# Side-chain swaps in a nanobody against an MTTase N-terminal domain

The target is the MTTase N-terminal domain of tRNA-2-methylthio-N(6)-dimethylallyladenosine synthase from Magnetococcus marinus.

Target sequence: KHLYIKTFGCQMNSYDSTRMADLLGESHAFQSTDDPEKADLIILNTCHIREKAEDKLFSELGRLRPLAERGVILAVGGCVGQAEGRTIFSRAPYVRMVFGPQNYHKLPQMIQRALD

Starting nanobody, numbered sequentially along the chain: EVQLVESGGGLVQAGGSLRLSCAASGFTQPILLRTWYRQAPGKEREWVAAITDGGDTNYADSVKGRFTISRDNSKNTVYLQMNSLKPEDTAVYYCNVRAEDDDDGAIFYWGQGTQVTVSS

Predicted structure:
Amino acid sequence: KHLYIKTFGCQMNSYDSTRMADLLGESHAFQSTDDPEKADLIILNTCHIREKAEDKLFSELGRLRPLAERGVILAVGGCVGQAEGRTIFSRAPYVRMVFGPQNYHKLPQMIQRALD
Amino acid sequence: EVQLVESGGGLVQAGGSLRLSCAASGFTQPILLRTWYRQAPGKEREWVAAITDGGDTNYADSVKGRFTISRDNSKNTVYLQMNSLKPEDTAVYYCNVRAEDDDDGAIFYWGQGTQVTVSS
């Protein structure tokens, strides 16, 4: 299975993205890819969902929608609270999951629930 | 205990209609999103349609114009009206509910699925 992570914003998100890839490589044997068309799981990792980062996030979610409709698991991580999660599900209901930084250690469990 | 029970599947000729139901029980947290997915043999589970807590609907391009998602809050039930069915709609259809979680995540619940078979 292949994992594509796209990181928006600051350098701390790049560190978190590396940690996420390591966790899922250990738990589910995900291998990283630079090509979203090859991915079974796509994580968009954002530092700031509000303002300009929000526009870029939803533009990218729109671009990835055909992949999500065909079964690719599309997830949004980063600085995401309850209000941002509601907005994401309202505007992009094909997104499978949304999670904040306190939940990164739970990613293997969350992905397993998404896979059935 | 949370339960999702799908019903309404069956065998139908191409061009026909079916209405799926998903009755939900045992929820204590606010429901954010009600979704239908489907899975054909040998394929990944794909997103079909969703309805938000506010009643906004969204559909996969492959079903837009043919399928309608709706809900009845008094019965805690979500429906999928499927019209103009095609053989490629043949799949197990799964109900999915996303509810709020105390940790700013979402709790996912899946039903057992109901088979829809569309013959040519």
């Amino acid at each position: 299975k292949h994992l594509y992570i796209k990181t928006f914003g600051c350098q701390m998100n790049s560190y978190d993205s590396t940690r996420m890839a390591d966790l899922l490589g250990e738990s589910h044997a995900f291998q990283s890819t630079d090509d979203p068309e090859k991915a079974d799981l796509i994580i968009l990792n954002t530092c700031h969902i509000r303002e300009k980062a929000e526009d870029k996030l939803f533009s990218e979610l729109g671009r990835l929608r055909p992949l999500a409709e065909r079964g690719v698991i599309l997830a949004v991580g980063g600085c995401v609270g309850q209000a941002e999660g509601r907005t994401i599900f309202s505007r992009a209901p094909y997104v499978r999951m949304v999670f904040g930084p306190q939940n990164y250690h739970k990613l293997p469990q969350m992905i397993q629930r998404a896979l059935d | 205990e949370v339960q999702l029970v799908e019903s309404g599947g069956g065998l139908v000729q191409a061009g026909g209609s079916l209405r799926l139901s998903c009755a939900a029980s045992g929820f204590t947290q606010p429901i954010l999103l009600r979704t239908w997915y489907r899975q054909a043999p040998g394929k990944e589970r794909e997103w079909v349609a969703a309805i938000t807590d506010g009643g906004d609907t969204n559909y996969a391009d492959s079903v837009k114009g043919r399928f309608t998602i709706s809900r009845d809050n008094s019965k805690n039930t979500v429906y999928l009206q499927m019209n103009s069915l095609k053989p490629e709609d043949t799949a197990v259809y799964y109900c999915n509910v996303r509810a709020e979680d105390d940790d700013d995540g979402a709790i996912f619940y899946w039903g057992q699925g109901t088979q829809v078979t569309v013959s040519s």

Every structure and binding outcome described here is a computational prediction, with nothing measured in the laboratory.

Trial 1. With the starting nanobody as the baseline, what does Ile107Val + Phe108Trp do in CDR3? Result: Predicted affinity decreases, and the model cannot place the variant reliably. In the baseline, Phe108 lies against the target's Arg96 and Met97 and makes a backbone hydrogen bond to its Arg113, which Ile107 only grazes. The larger tryptophan ring may fit this site poorly, but the two swaps cannot be judged separately. The baseline stays.

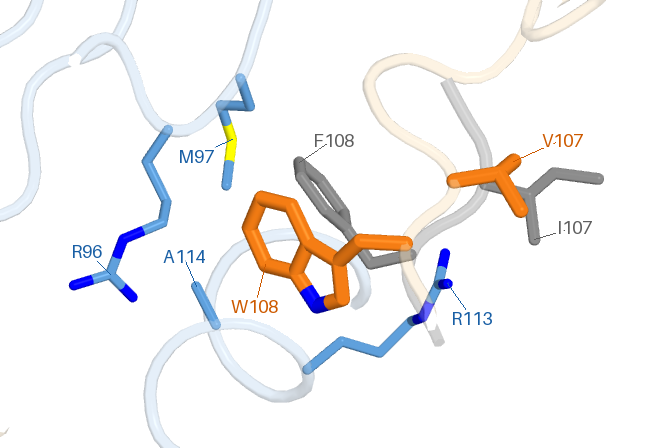
Phe108Trp + Ile107Val near target Arg96, Met97, Arg113 and Ala114, with old side chains in gray, new ones in orange and target residues in blue. Dashes in these pictures mark polar contacts in a single prediction; the discussion ignores those that don't recur across predictions.

Trial 2. How does the design fare with Arg98Phe, also in CDR3? Result: It is far less likely to bind, by the model, and has no dependable docked structure. The binder's Arg98 rests on target Phe89 and Arg96 and hydrogen-bonds to the backbone of Val95 and Arg96, despite the like charge nearby. Phenylalanine removes that repulsion, but its rigid ring cannot donate hydrogen bonds, which probably matters more. The swap is dropped.

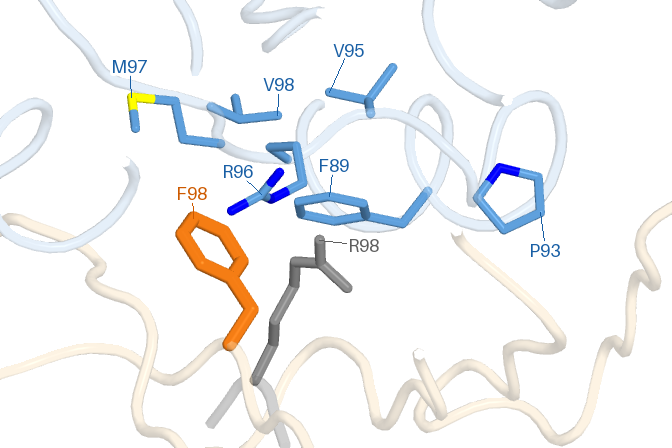
Arg98Phe beside target Phe89, Pro93 and Val95 through Val98.

Trial 3. What follows from Leu33Pro + Ile107Leu, in CDR1 and CDR3? Result: The pair is predicted to be strongly deleterious, and the binding position becomes uncertain. Leu33 covers a hydrophobic patch formed by the target's Phe89 and Pro93, while Ile107 hardly meets the target. Proline has less reach and constrains the backbone, making it the likelier cause, though it is not tested alone. Neither swap is kept.

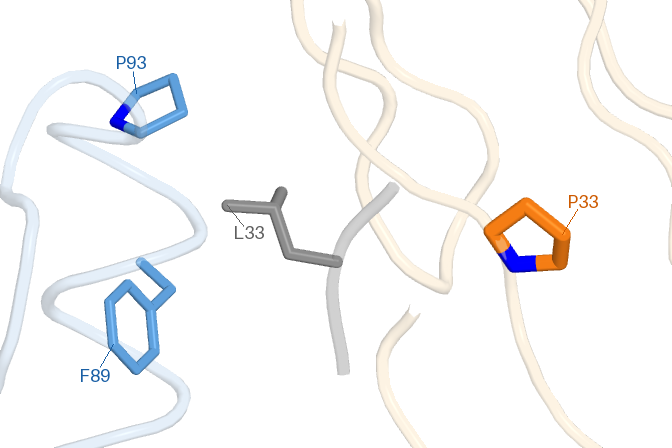
Leu33Pro near target Phe89 and Pro93, with the variant overlaid on the baseline's pose.

Trial 4. What is the effect of Arg98Gln + Asp101Asn in CDR3? Result: Predicted affinity decreases sharply, and no trustworthy complex emerges. Asp101 only brushes target Gln82, whereas Arg98 bonds to the target backbone. Glutamine can donate hydrogen bonds, but it is shorter and uncharged, so it may hold those backbone carbonyls poorly. A share for Asp101Asn cannot be excluded, and the baseline stands.

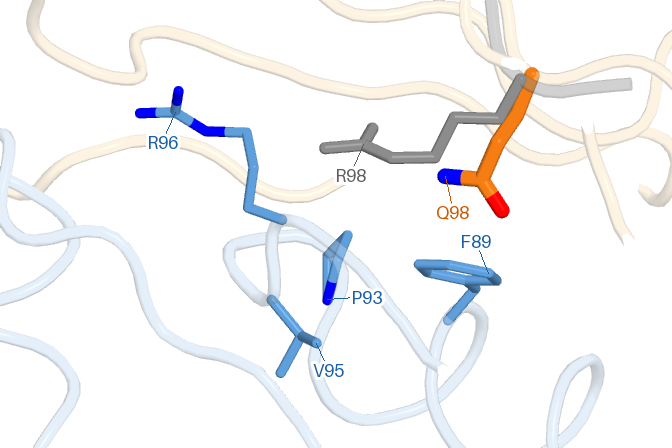
Arg98Gln among target Phe89, Pro93, Val95 and Arg96, with the variant superposed on the baseline's pose.

Trial 5. How does CDR1 respond to Leu32Tyr + Leu33Phe? Result: The pair is predicted to be about neutral. Phe33 covers target Phe89 and Pro93 as leucine does, while Tyr32 keeps target Arg86 but loses Phe89. In the binder's framework, Glu44 gains contact with target Gly71, and Arg45 gains a backbone hydrogen bond to target Arg96. Against that, the binder's Tyr37 and Arg98 lose hydrogen bonds to target Arg96 and Val95, respectively. Gains and losses seem to cancel, and the baseline is unchanged.

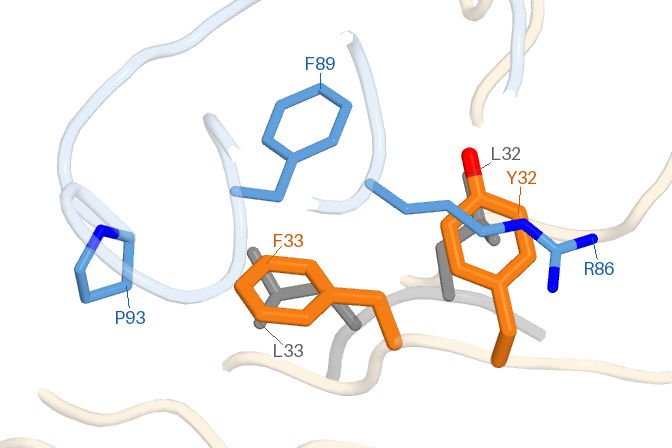
Leu32Tyr + Leu33Phe alongside target Arg86, Phe89 and Pro93.

Trial 6. What happens with Asn58Ile in CDR2? Result: The swap is predicted to destabilize the complex greatly, leaving the model unsure where the nanobody sits. Asn58 hydrogen-bonds to the target's Arg65 and lies against its Pro93. Isoleucine could suit a proline surface, but it offers arginine no hydrogen-bond acceptor, which suggests that the polar contact matters here. Asn58 stays.

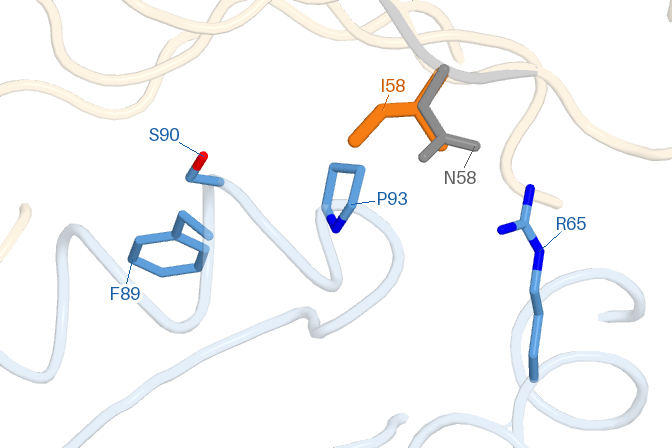
Asn58Ile near target Arg65, Phe89, Ser90 and Pro93, with the variant placed on the baseline's pose.

Trial 7. What does Leu32Ile + Ala106Leu do, in CDR1 and CDR3? Result: Predicted affinity increases greatly. Ile32 meets target Arg86 and Phe89 just as leucine does. Ala106 touches only Phe89, but Leu106 also reaches target Gly85 and Val98, plausibly filling space between a helix and a strand. The binder's Glu100 and Gly105 now engage target Gln82, and Glu44 meets target Gly71, although Phe108 leaves target Arg96. The new contacts point toward Leu106, but neither swap is isolated. Both enter the new baseline.

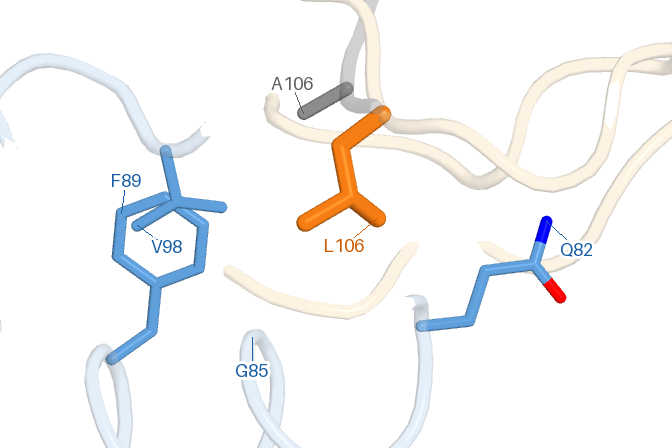
Ala106Leu among target Gln82, Gly85, Phe89 and Val98.

Trial 8. How does this baseline take Leu33Thr in CDR1? Result: The variant is much less likely to bind, by the model. Thr33 keeps target Phe89 but no longer reaches Pro93. The binder's Arg98 also shifts, trading its contacts with target Arg96 for a hydrogen bond to the Pro93 backbone. Since the pair containing Phe33 is tolerated, this position probably needs a hydrophobic side chain large enough to span the patch. Leu33 is retained.

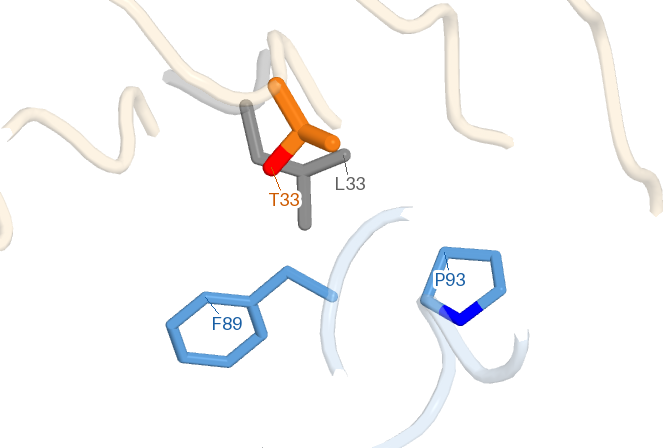
Leu33Thr facing target Phe89 and Pro93.

Trial 9. What comes of Phe108His in CDR3? Result: It is predicted to be highly deleterious. In this baseline, Phe108 nestles against target Met97, Arg113 and Ala114 and makes a backbone hydrogen bond to Arg113. His108 gives these up to lie against target Arg96 and bond to its backbone. The binder's Glu100, Asp101 and Gly105 all lose their contacts with target Gln82. A smaller, polar ring seems a poor anchor for this largely nonpolar site, and the swap is discarded.

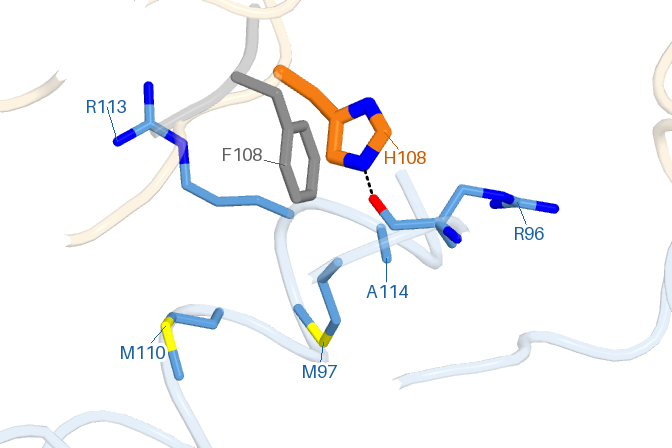
Phe108His with target Arg96, Met97, Met110, Arg113 and Ala114.

Trial 10. What is the outcome of Ile32Tyr in CDR1? Result: Predicted affinity decreases. Tyr32 touches the same target residues as isoleucine, Arg86 and Phe89, so its own contacts do not explain the drop. In CDR3, however, Gly105 loses its backbone hydrogen bond to target Gln82, and Ile107 leaves target Arg113. The larger ring may nudge that neighboring loop. Ile32 remains.

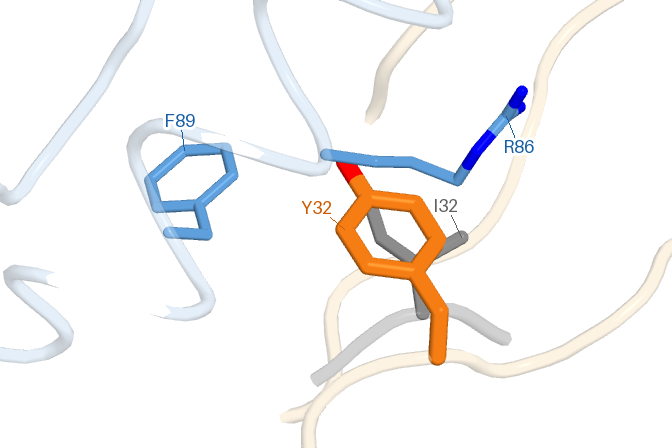
Ile32Tyr next to target Arg86 and Phe89.

Trial 11. How does Asp53Ala + Asp104Gly, in CDR2 and CDR3, compare with the baseline? Result: The pair is predicted to destabilize the complex. Asp53 forms a salt bridge with target Arg86, while Ala53 makes no lasting contact. Asp104 only skims target Gly81, Gln82 and Gln102. Gly104 gains a backbone hydrogen bond to Gln82, but the binder's Asp101 loses one. The missing salt bridge is a plausible cause, though the pairing leaves this open. Both aspartates stay.

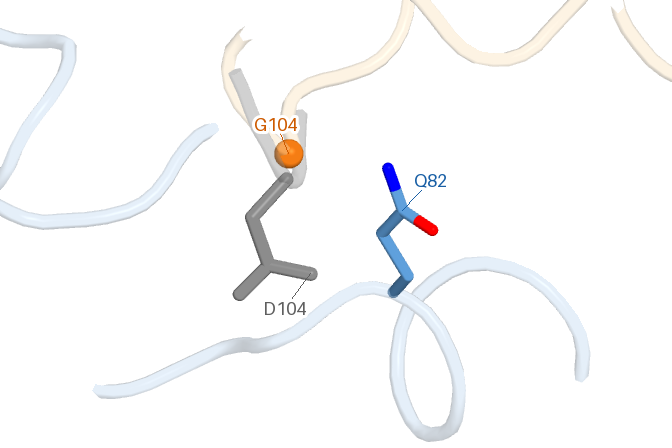
Asp104Gly beside target Gln82.

Trial 12. What does Glu100Ser do in CDR3? Result: By the model, binding becomes far less likely. Glu100 lies along target Gln82 and forms a salt bridge with target Arg86. Serine hydrogen-bonds to Gln82 but has neither the charge nor the length for the bridge. The binder's Ile32, Glu44 and Gly105 also lose contacts with target Phe89, Gly71 and Gln82, respectively. The acid appears to help seat the wider interface, and the baseline keeps it.

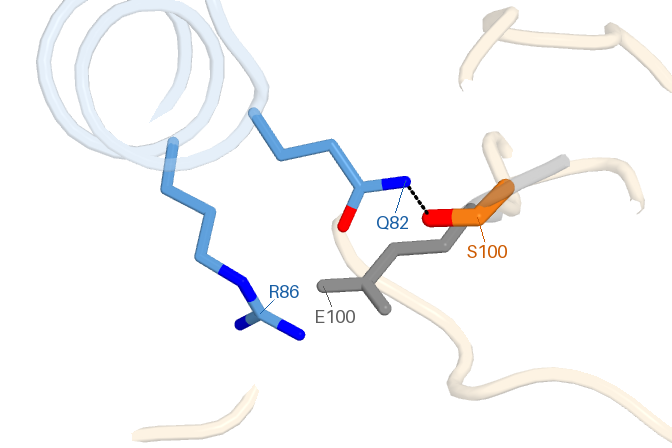
Glu100Ser near target Gln82 and Arg86.

Trial 13. What follows from Ile32Val + Asp104Asn, in CDR1 and CDR3? Result: Together they are predicted to be deleterious. Valine, one carbon smaller, keeps target Arg86 but falls short of Phe89. Asn104 gains a hydrogen bond to target Lys106, yet the binder's Glu100, Asp101 and Gly105 lose their hold on target Gln82. Either thinner packing or a shifted CDR3 could account for the loss. Neither swap is carried forward.

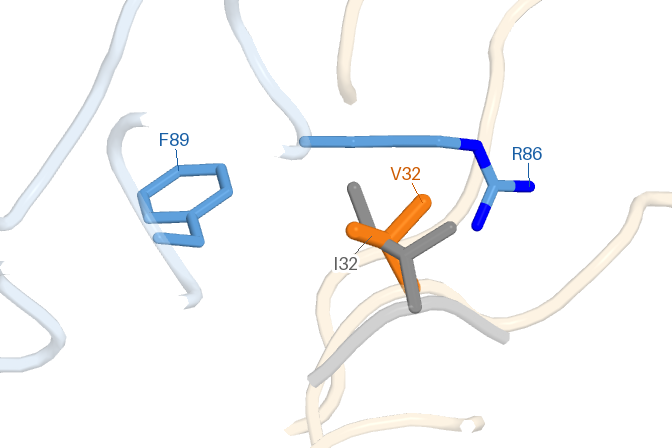
Ile32Val with target Arg86 and Phe89.

Trial 14. How does the design fare with Arg98Lys in CDR3? Result: The swap is predicted to stabilize the complex greatly. Lys98 keeps the contact with target Phe89 and the hydrogen bond to the Arg96 backbone, while giving up the Val95 bond and the packing against Arg96. The binder's Asp104 now settles against target Gly81 and hydrogen-bonds to the Gln82 backbone, although Leu106 leaves target Gly85 and Phe89. Unlike phenylalanine or glutamine, lysine remains a long, positively charged donor, and its smaller tip may let CDR3 seat better. This variant becomes the baseline.

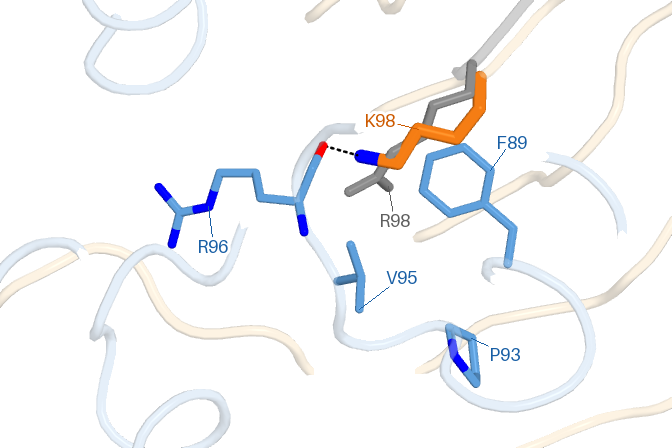
Arg98Lys among target Phe89, Pro93, Val95 and Arg96.

Trial 15. What is the effect of Phe108Asp in CDR3? Result: Predicted affinity decreases. Asp108 loses the phenylalanine's contacts with target Met97, Arg113 and Ala114 and only grazes Arg96, forming no salt bridge with either arginine. The binder's Leu106 regains target Gly85 and Phe89, but Asp104 loses its contact with Gly81 and one hydrogen bond to Gln82. As with histidine, a polar group seems unable to replace the nonpolar ring. Phe108 stays.

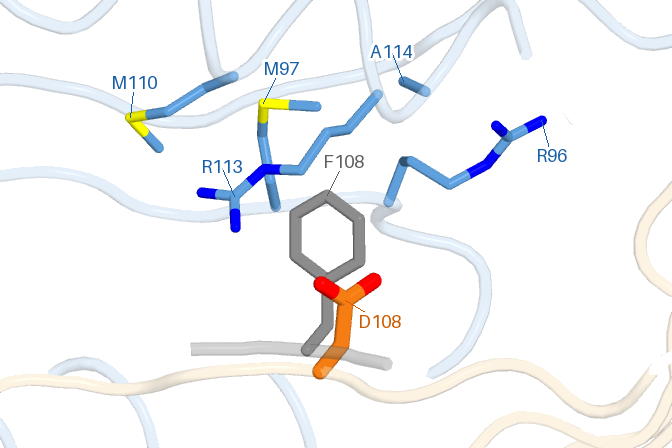
Phe108Asp with target Arg96, Met97, Met110, Arg113 and Ala114.

Trial 16. What happens with Thr52Ile in CDR2? Result: The swap is predicted to be roughly neutral. Thr52 scarcely reaches target Ser90, whereas Ile52 rests against it. The binder's Trp47 also gains a hydrogen bond to the target's Pro93 backbone, and Lys98 gains contact with target Arg96. These additions bring no clear benefit, perhaps in part because a small polar serine offers isoleucine little hydrophobic surface. The baseline is unchanged.

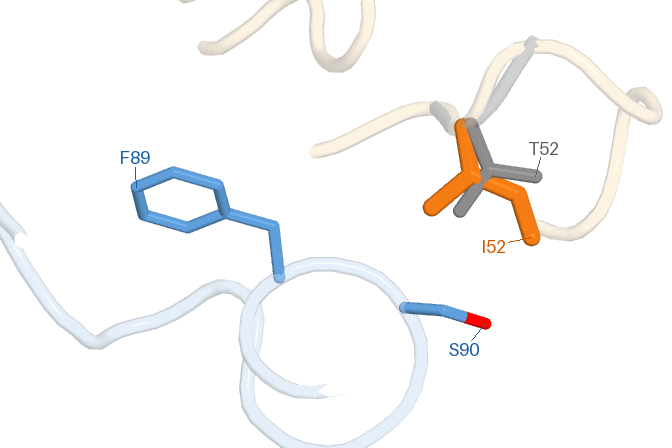
Thr52Ile near target Phe89 and Ser90.

The best design overall comes from trial 14 and carries Leu32Ile + Arg98Lys + Ala106Leu. Its interface is modelled with confidence, and it is predicted to be far more likely to bind than the starting nanobody.

Final sequence: EVQLVESGGGLVQAGGSLRLSCAASGFTQPIILRTWYRQAPGKEREWVAAITDGGDTNYADSVKGRFTISRDNSKNTVYLQMNSLKPEDTAVYYCNVKAEDDDDGLIFYWGQGTQVTVSS

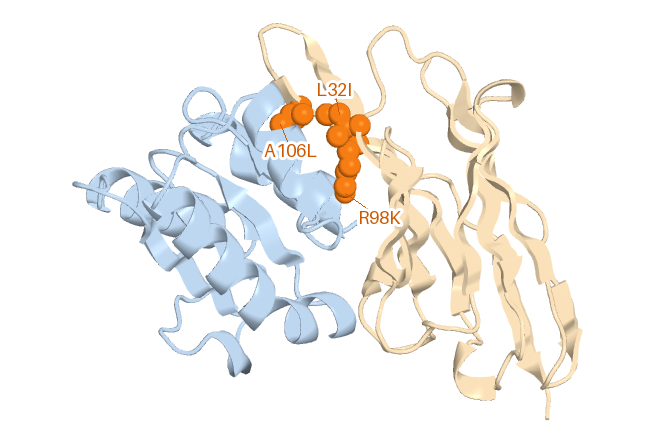
The whole final complex, with the target in pale blue, the binder in pale orange and the side chains that differ from the start as orange spheres.

The predictions favor a binder that covers the target's Phe89 and Pro93 with hydrophobic side chains, here Ile32 and Leu33, and sets Phe108 against target Met97, Arg113 and Ala114. They also favor leucine at binder position 106, near target Val98, although its benefit is seen only together with Ile32. The binder's Trp47 lies against target Arg65, Glu69, Pro93 and Tyr94, but no trial tests it.

Around this core, the model prefers specific polar partners. Binder position 98 does best with lysine, donating a hydrogen bond to the target's Arg96 backbone. Glu100, and probably Asp53, should stay acidic to pair with target Arg86, and Asn58 should keep its hydrogen bond to target Arg65. CDR3 contacts with target Gln82 grow in both improvements and shrink in several setbacks, so they appear worth preserving.

The predictions argue against small or polar side chains at binder position 33, polar ones at 108, tyrosine in place of Ile32, and swaps that remove the hydrogen-bonding or charged groups at 58, 98 and 100.